Interviewer: What surface of the target, a nitroreductase from unclassified Chloroflexota, does the binder cover?

Designer: The binder's first helix lies against the target's N-terminal helix and the loop after it. Its second helix reaches a strand and the neighboring loops and helices. Nothing here is measured: structures and outcomes alike are predictions.

Interviewer: The target sequence is: MEDELVASGRFVRIEARGERTGLARRVTVGFVEDDEGPPGALLVAAGSSDTAWARNLVADPACRVRIGDRSFDAVAEPLEPAEHARAIRGLILRYGTPAEGLGHGPSFRLRPVAESTR

The starting design, a 92-residue minibinder, is: SEEEELEDRYMLELLLRIARRLRRRPLSREERRDLLREEFGGAGFFLFGPFVRRFARRNPSPEVRRVVRRLRRSGAAARDTVAFVRLVARRQ

Computed backbone of the complex, before any changes:
């Protein structure tokens, strides 16, 4: 089911190193395109600072991103307050009114980096 | 729409997964909160509200109305989310 959400292009899969385990962990989240950032950059947000995938990206920002039939390596960059506000507005517009706390959790730019064969 | 159907199928699977974990063994209040945080940390965070609205519309009953009303008034508090999960599972 998550594979279908990712294949639809409406959700992005993020694979990152688990903060406590060091093992690969995957999550599927909503996103908006970052029209003011580098080409291909995506904006994502968590509902709280305790959300595992967000904590993992704080601990190690390197991640693998999948959307539709494309995959790329990225670096998760915390958003500045104005960027955060823009991202939250975009996410609400795209997905409707989410559960409470969206604006109170961390947000990131997933910035594409050069594709690696490994 | 096809997107809504896909999203609702995803949410149903997510909620049924939670229901199965709740049935496996008694969970403490903190364990239930951690389970919900884990399961709703991804796409479910964005899709839960729309699912609840559509579920209530498609399942008009006094019980559904009571459970959904309480869930909305509490801002999806853990106790009320668990009640909704159990309601959804019973109606499958």

We compare each mutant with the template, the best design so far. What does the binder replacement E3D do?

Designer: E3 rests against the target's R10. The mutant ranks better and becomes the template. D3 keeps that contact, and the binder's E7 now reaches the target's F11. The shorter acid may fit more neatly beside the arginine.

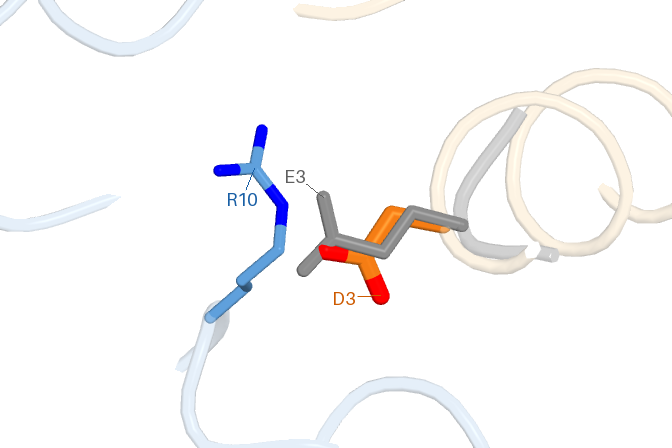
E3D beside the target's R10, with the old side chain gray, the new one orange and target residues blue. The close-ups each come from a single predicted structure, whose polar contacts are dashed; the text goes by what most predictions agree on, which may be fewer bonds.

Interviewer: And L6I, in the same helix?

Designer: L6 touches the target's E4 and L5. Predicted binding is about the same, so the template stays. I6 keeps only E4, while the binder's L47 picks up L5, perhaps an even trade.

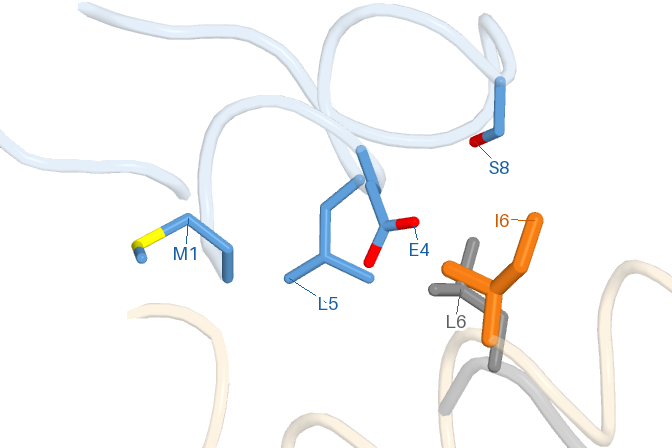
L6I with the target's M1, E4, L5 and S8.

Interviewer: What about F46V/L47S in the second helix?

Designer: F46 sits against the target's V29, G30, L91 and Y95, and L47 against its F11. Computed binding goes down sharply, and no reliable pose emerges. Shrinking both side chains probably strips away hydrophobic packing, though their effects can't be separated.

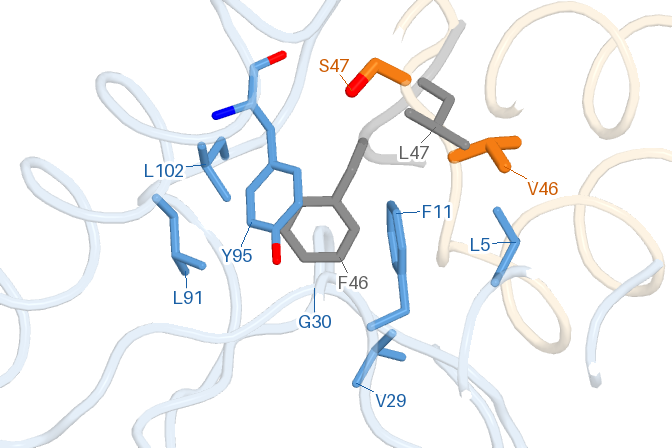
F46V/L47S laid onto the template's pose, near the target's F11, V29, L91 and Y95.

Interviewer: How does E13S fare?

Designer: E13 leans on the target's M1. The ranking hardly moves, and the template stands. Serine makes no lasting contact with the target, suggesting that this one is dispensable.

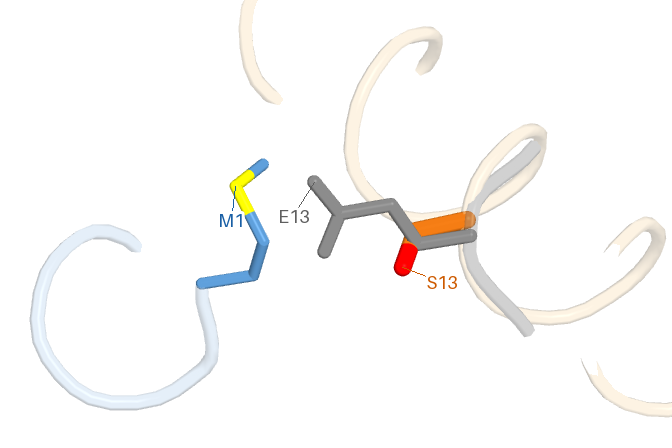
E13S near the target's M1.

Interviewer: What happens with E7K?

Designer: E7 forms a salt bridge with the target's R10 and touches its F11. The replacement is predicted to destabilize the complex greatly. K7 puts a positive charge near R10, and the binder's D3 loses its contact there. Attraction has probably become repulsion.

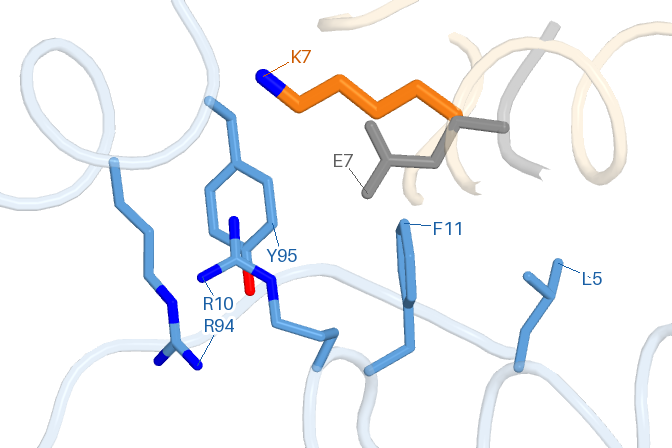
E7K with the target's L5, R10, F11, R94 and Y95.

Interviewer: And E13Q?

Designer: The template's E13 touches the target's M1, and predicted binding is essentially unchanged. Glutamine keeps the contact, so the charge seems unimportant. E13 stays.

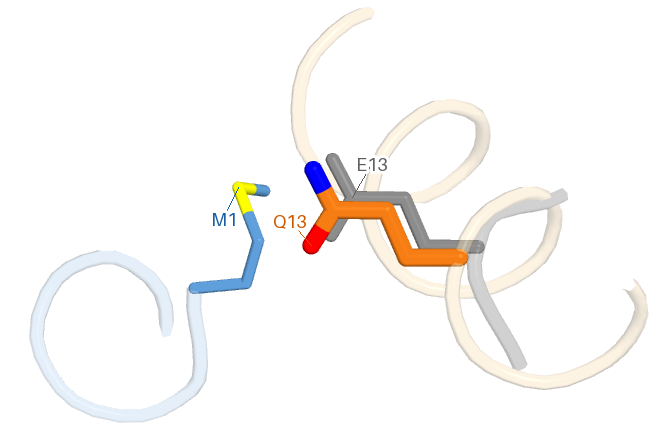
E13Q beside the target's M1.

Interviewer: What does L6E/G41Y/A43Y do?

Designer: L6 touches the target's E4 and L5, and G41 makes a backbone hydrogen bond to its W53. A43 nestles against the target's F11 and T28, bonding backbone to backbone with T28. The mutant is far inferior by the score, with no dependable pose. The tyrosines may crowd that close approach, or E6 may repel the target's E4.

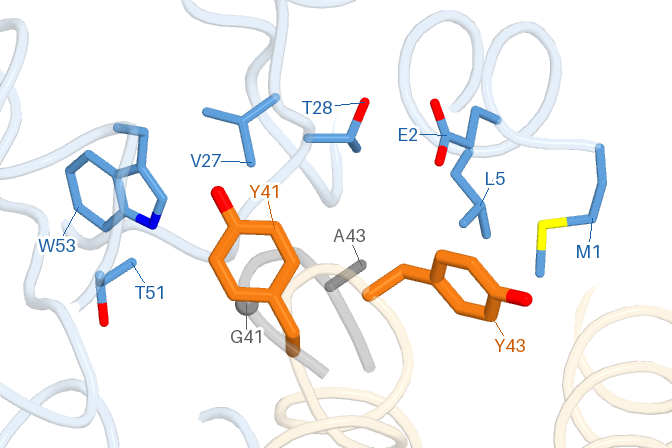
G41Y and A43Y near the target's V27, T28, T51 and W53.

Interviewer: And G42A, between those two positions?

Designer: G42 grazes the target's V27, T28 and V29. This mutant ranks far worse. Alanine also brushes the target's W53, but the binder's G41 loses its hydrogen bond to it. The binder's F46 gains the target's F11 as E7 loses it. Even a methyl group apparently disturbs the backbone fit.

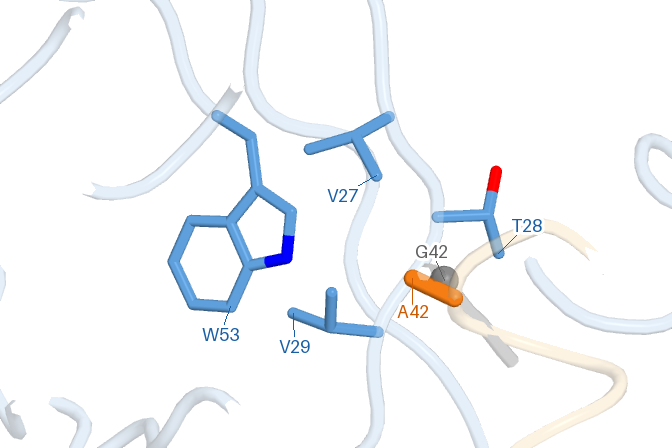
G42A with the target's V27, T28, V29 and W53.

Interviewer: What comes of F45Q/F46L?

Designer: F45 lies against the target's G47, G101 and L102, and F46 against its V29, G30, L91 and Y95. Predicted binding is stronger, making this the template. Q45 only skims the target, while L46 settles against its Y95, P98 and A99. The binder's E38 gains a salt bridge to the target's R25, although some first-helix contacts lapse. The smaller pair may seat the second helix better, but neither replacement can take the credit alone.

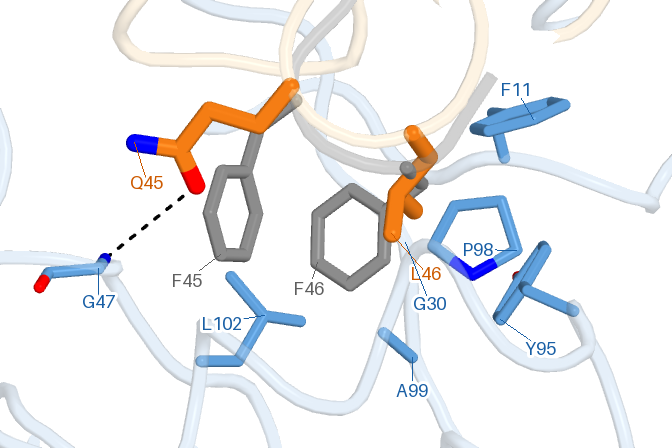
F45Q/F46L near the target's G47, Y95, P98, A99 and L102.

Interviewer: How about E38D?

Designer: E38 holds that salt bridge to the target's R25. Computed binding goes up, and the replacement is kept. D38 instead hydrogen-bonds to the backbone of the target's A52, and the binder's R37 to that of D50. The binder's Q45 and D3 also meet the target's L102 and R10, respectively. The shorter acid seems to suit bonding with nearby backbone.

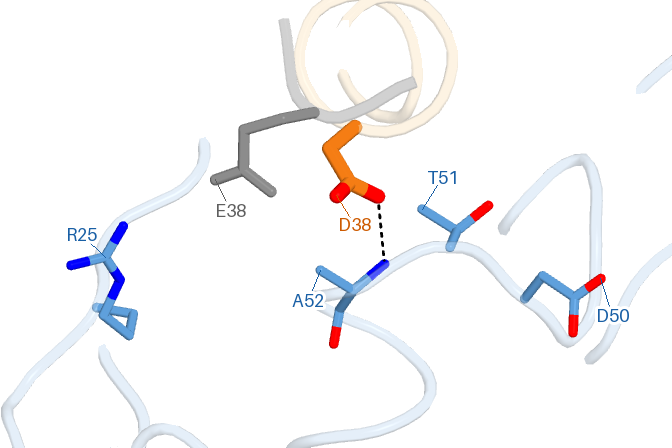
E38D with the target's R25, D50, T51 and A52.

Interviewer: What does L6I do in this template?

Designer: Here L6 touches just the target's E4. The mutant ranks about level and is set aside. Both I6 and the binder's L47 reach the target's L5, but D3 slips off its R10, which may cancel the gain.

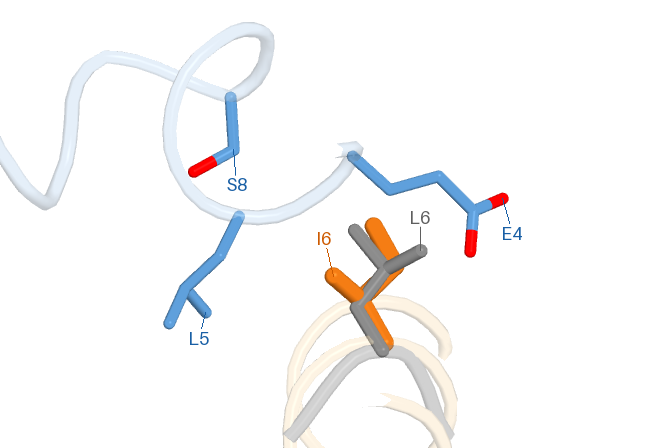
L6I with the target's E4, L5 and S8.

Interviewer: And L6K/L46F/L47M?

Designer: L6 touches the target's E4, L46 its Y95, P98 and A99, and L47 its F11. Predicted binding is much weaker. The pose is too uncertain to assign contacts. Altering both second-helix leucines may spoil their packing, but the lysine could also contribute.

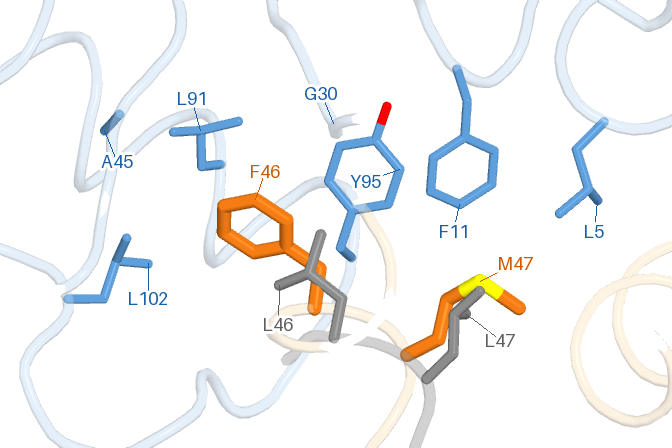
L46F and L47M near the target's F11, L91, Y95 and L102.

Interviewer: What about G49V?

Designer: G49 has no consistent contact with the target. The mutant is neither superior nor inferior by the score, so glycine stays. Valine makes no lasting contact either, which probably explains the tolerance.

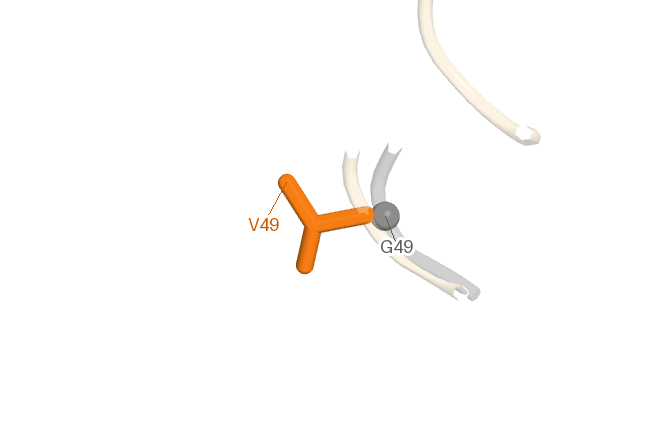
G49V, with no target residue close enough to draw.

Interviewer: How does E7Y/E13D compare?

Designer: E7 pairs with the target's R10, and E13 touches its M1. The mutant ranks worse. Y7 lies against the target's L5 and F11, D13 keeps M1, and the binder's D3 takes over the salt bridge. However, the binder's D38 loses its bond to the target's A52. Since position 13 tolerated other replacements, losing E7 is the likelier cause.

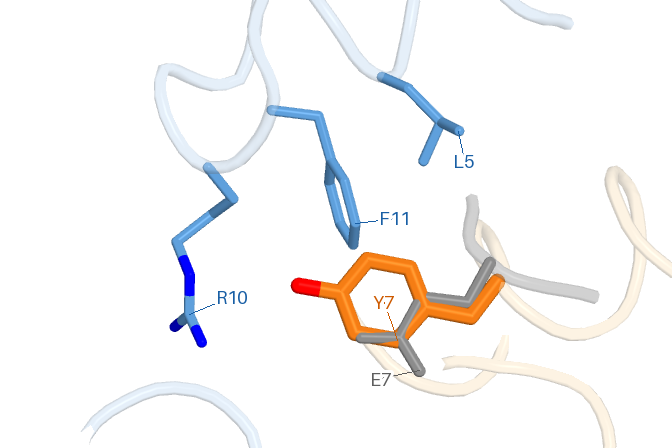
E7Y with the target's L5, R10 and F11.

Interviewer: And R9H/Y10L?

Designer: R9 touches the target's M1 and forms a salt bridge with its E4, while Y10 rests on its E2 and L5. Computed binding goes down steeply. H9 keeps M1 and L10 keeps both partners, but the salt bridge is gone. That loss may be responsible, as may the smaller side chain at 10.

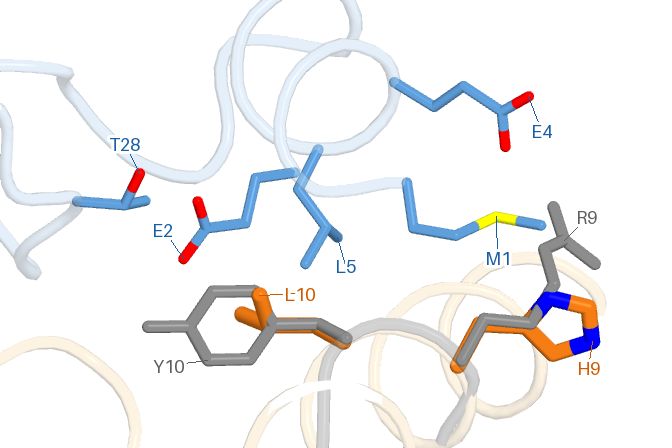
R9H/Y10L with the target's M1, E2, E4, L5 and T28.

Interviewer: What does D3Q/L6I/P50A do?

Designer: D3 touches the target's R10, L6 touches its E4, and P50 has no regular partner. The combination is predicted to stabilize the complex and becomes the template. Q3 keeps R10 and hydrogen-bonds to the target's S8, while I6 and the binder's L47 reach its L5. A50 remains out of contact. L6I alone made no difference, so the gain may come from the new hydrogen bond or from alanine suiting a helix better than proline.

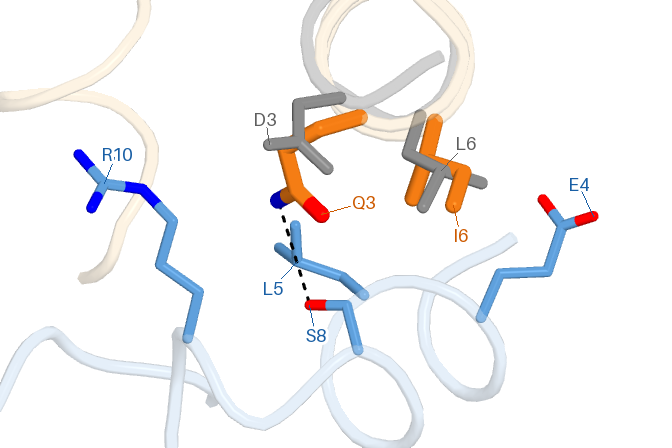
D3Q and L6I with the target's E4, L5, S8 and R10.

Interviewer: How about G41V?

Designer: G41 makes the backbone hydrogen bond to the target's W53. Predicted binding is weaker. Valine instead touches the target's T51, and the binder's R37 and D38 lose their bonds to its D50 and A52. The branched side chain probably pushes this stretch away.

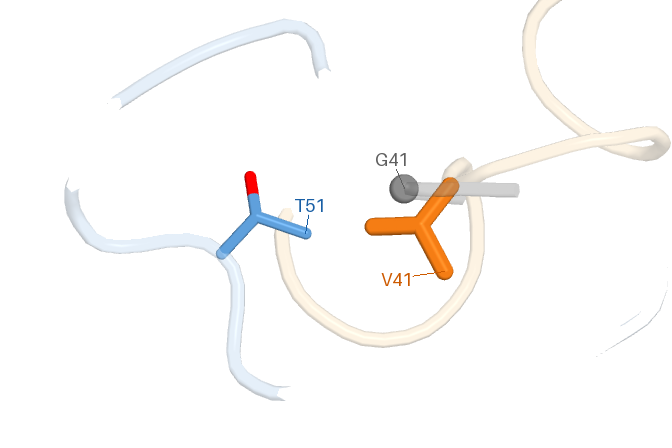
G41V beside the target's T51.

Interviewer: And L46F by itself?

Designer: L46 sits against the target's Y95, P98 and A99. The mutant is markedly inferior by the score. The ring contacts the target's V29, G30, L91, Y95 and L102. The binder's Q45 trades L102 for bonds to the target's backbone, while R37 and D38 lose their backbone bonds. Despite its broad packing, phenylalanine seems to shift the helix unfavorably, supporting leucine in this template.

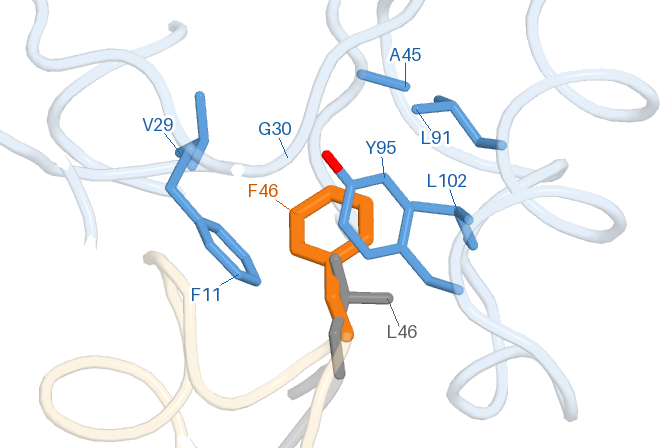
L46F near the target's V29, G30, L91, Y95 and L102.

Interviewer: What happens with R9Y/Y10W?

Designer: R9 meets the target's M1 and E4, and Y10 its E2 and L5. The pair is predicted to destabilize the complex severely. Y9 finds no stable partner, W10 keeps only L5, and the binder's E13 leaves the target's M1. As with R9H/Y10L, the salt bridge disappears, a plausible shared cause, though position 10 changes both times.

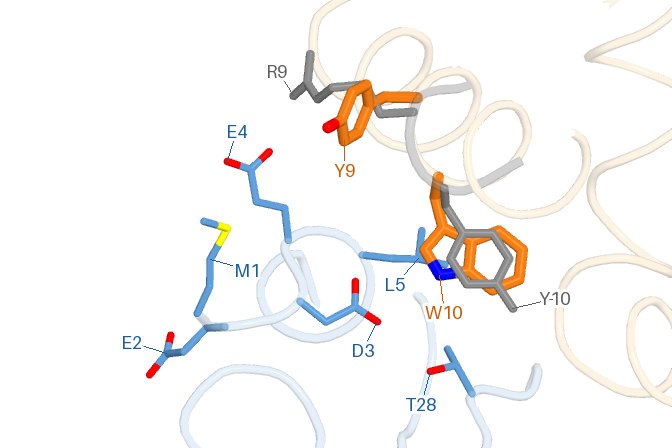
R9Y/Y10W near the target's M1, E2, E4 and L5.

Interviewer: Which design is best overall?

Designer: The one carrying E3Q/L6I/E38D/F45Q/F46L/P50A. It ranks far better than the start, and its interface is predicted with confidence.

Its sequence is: SEQEEIEDRYMLELLLRIARRLRRRPLSREERRDLLRDEFGGAGQLLFGAFVRRFARRNPSPEVRRVVRRLRRSGAAARDTVAFVRLVARRQ

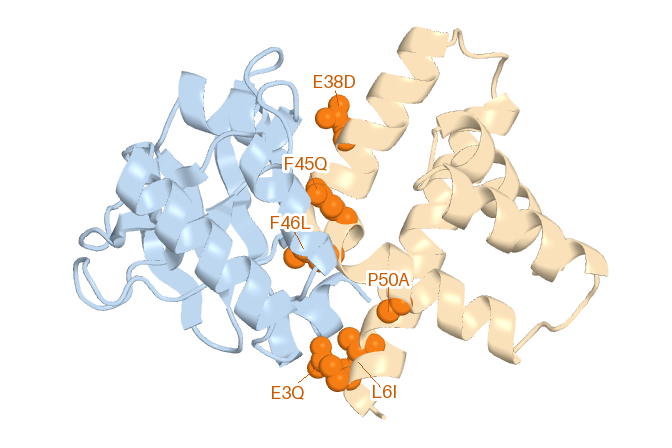
The final complex, with the target pale blue, the binder pale orange and side chains that differ from the start as orange spheres.

Interviewer: So what does this target want from a binder?

Designer: In the first helix, the predictions favor complementary charges: E7 facing the target's R10, and R9 facing its E4, with Y10 retained alongside. Glutamine at 3 can reach the target's S8. Position 6 takes leucine or isoleucine, and position 13 accepts several polar residues.

In the second helix, they favor glycines at 41 and 42, with the small A43 beside them, letting the backbone approach the target's T28 and W53. R37 and D38 bond to the target's backbone at D50 and A52. Next to Q45, leucines at 46 and 47 cover the hydrophobic patches around the target's Y95 and F11.

The predictions argue against a positive charge at 7, added bulk at 41 or 42, and replacing R9 and Y10 together. They also disfavor shrinking 46 and 47 together, or restoring phenylalanine at 46 in the final design.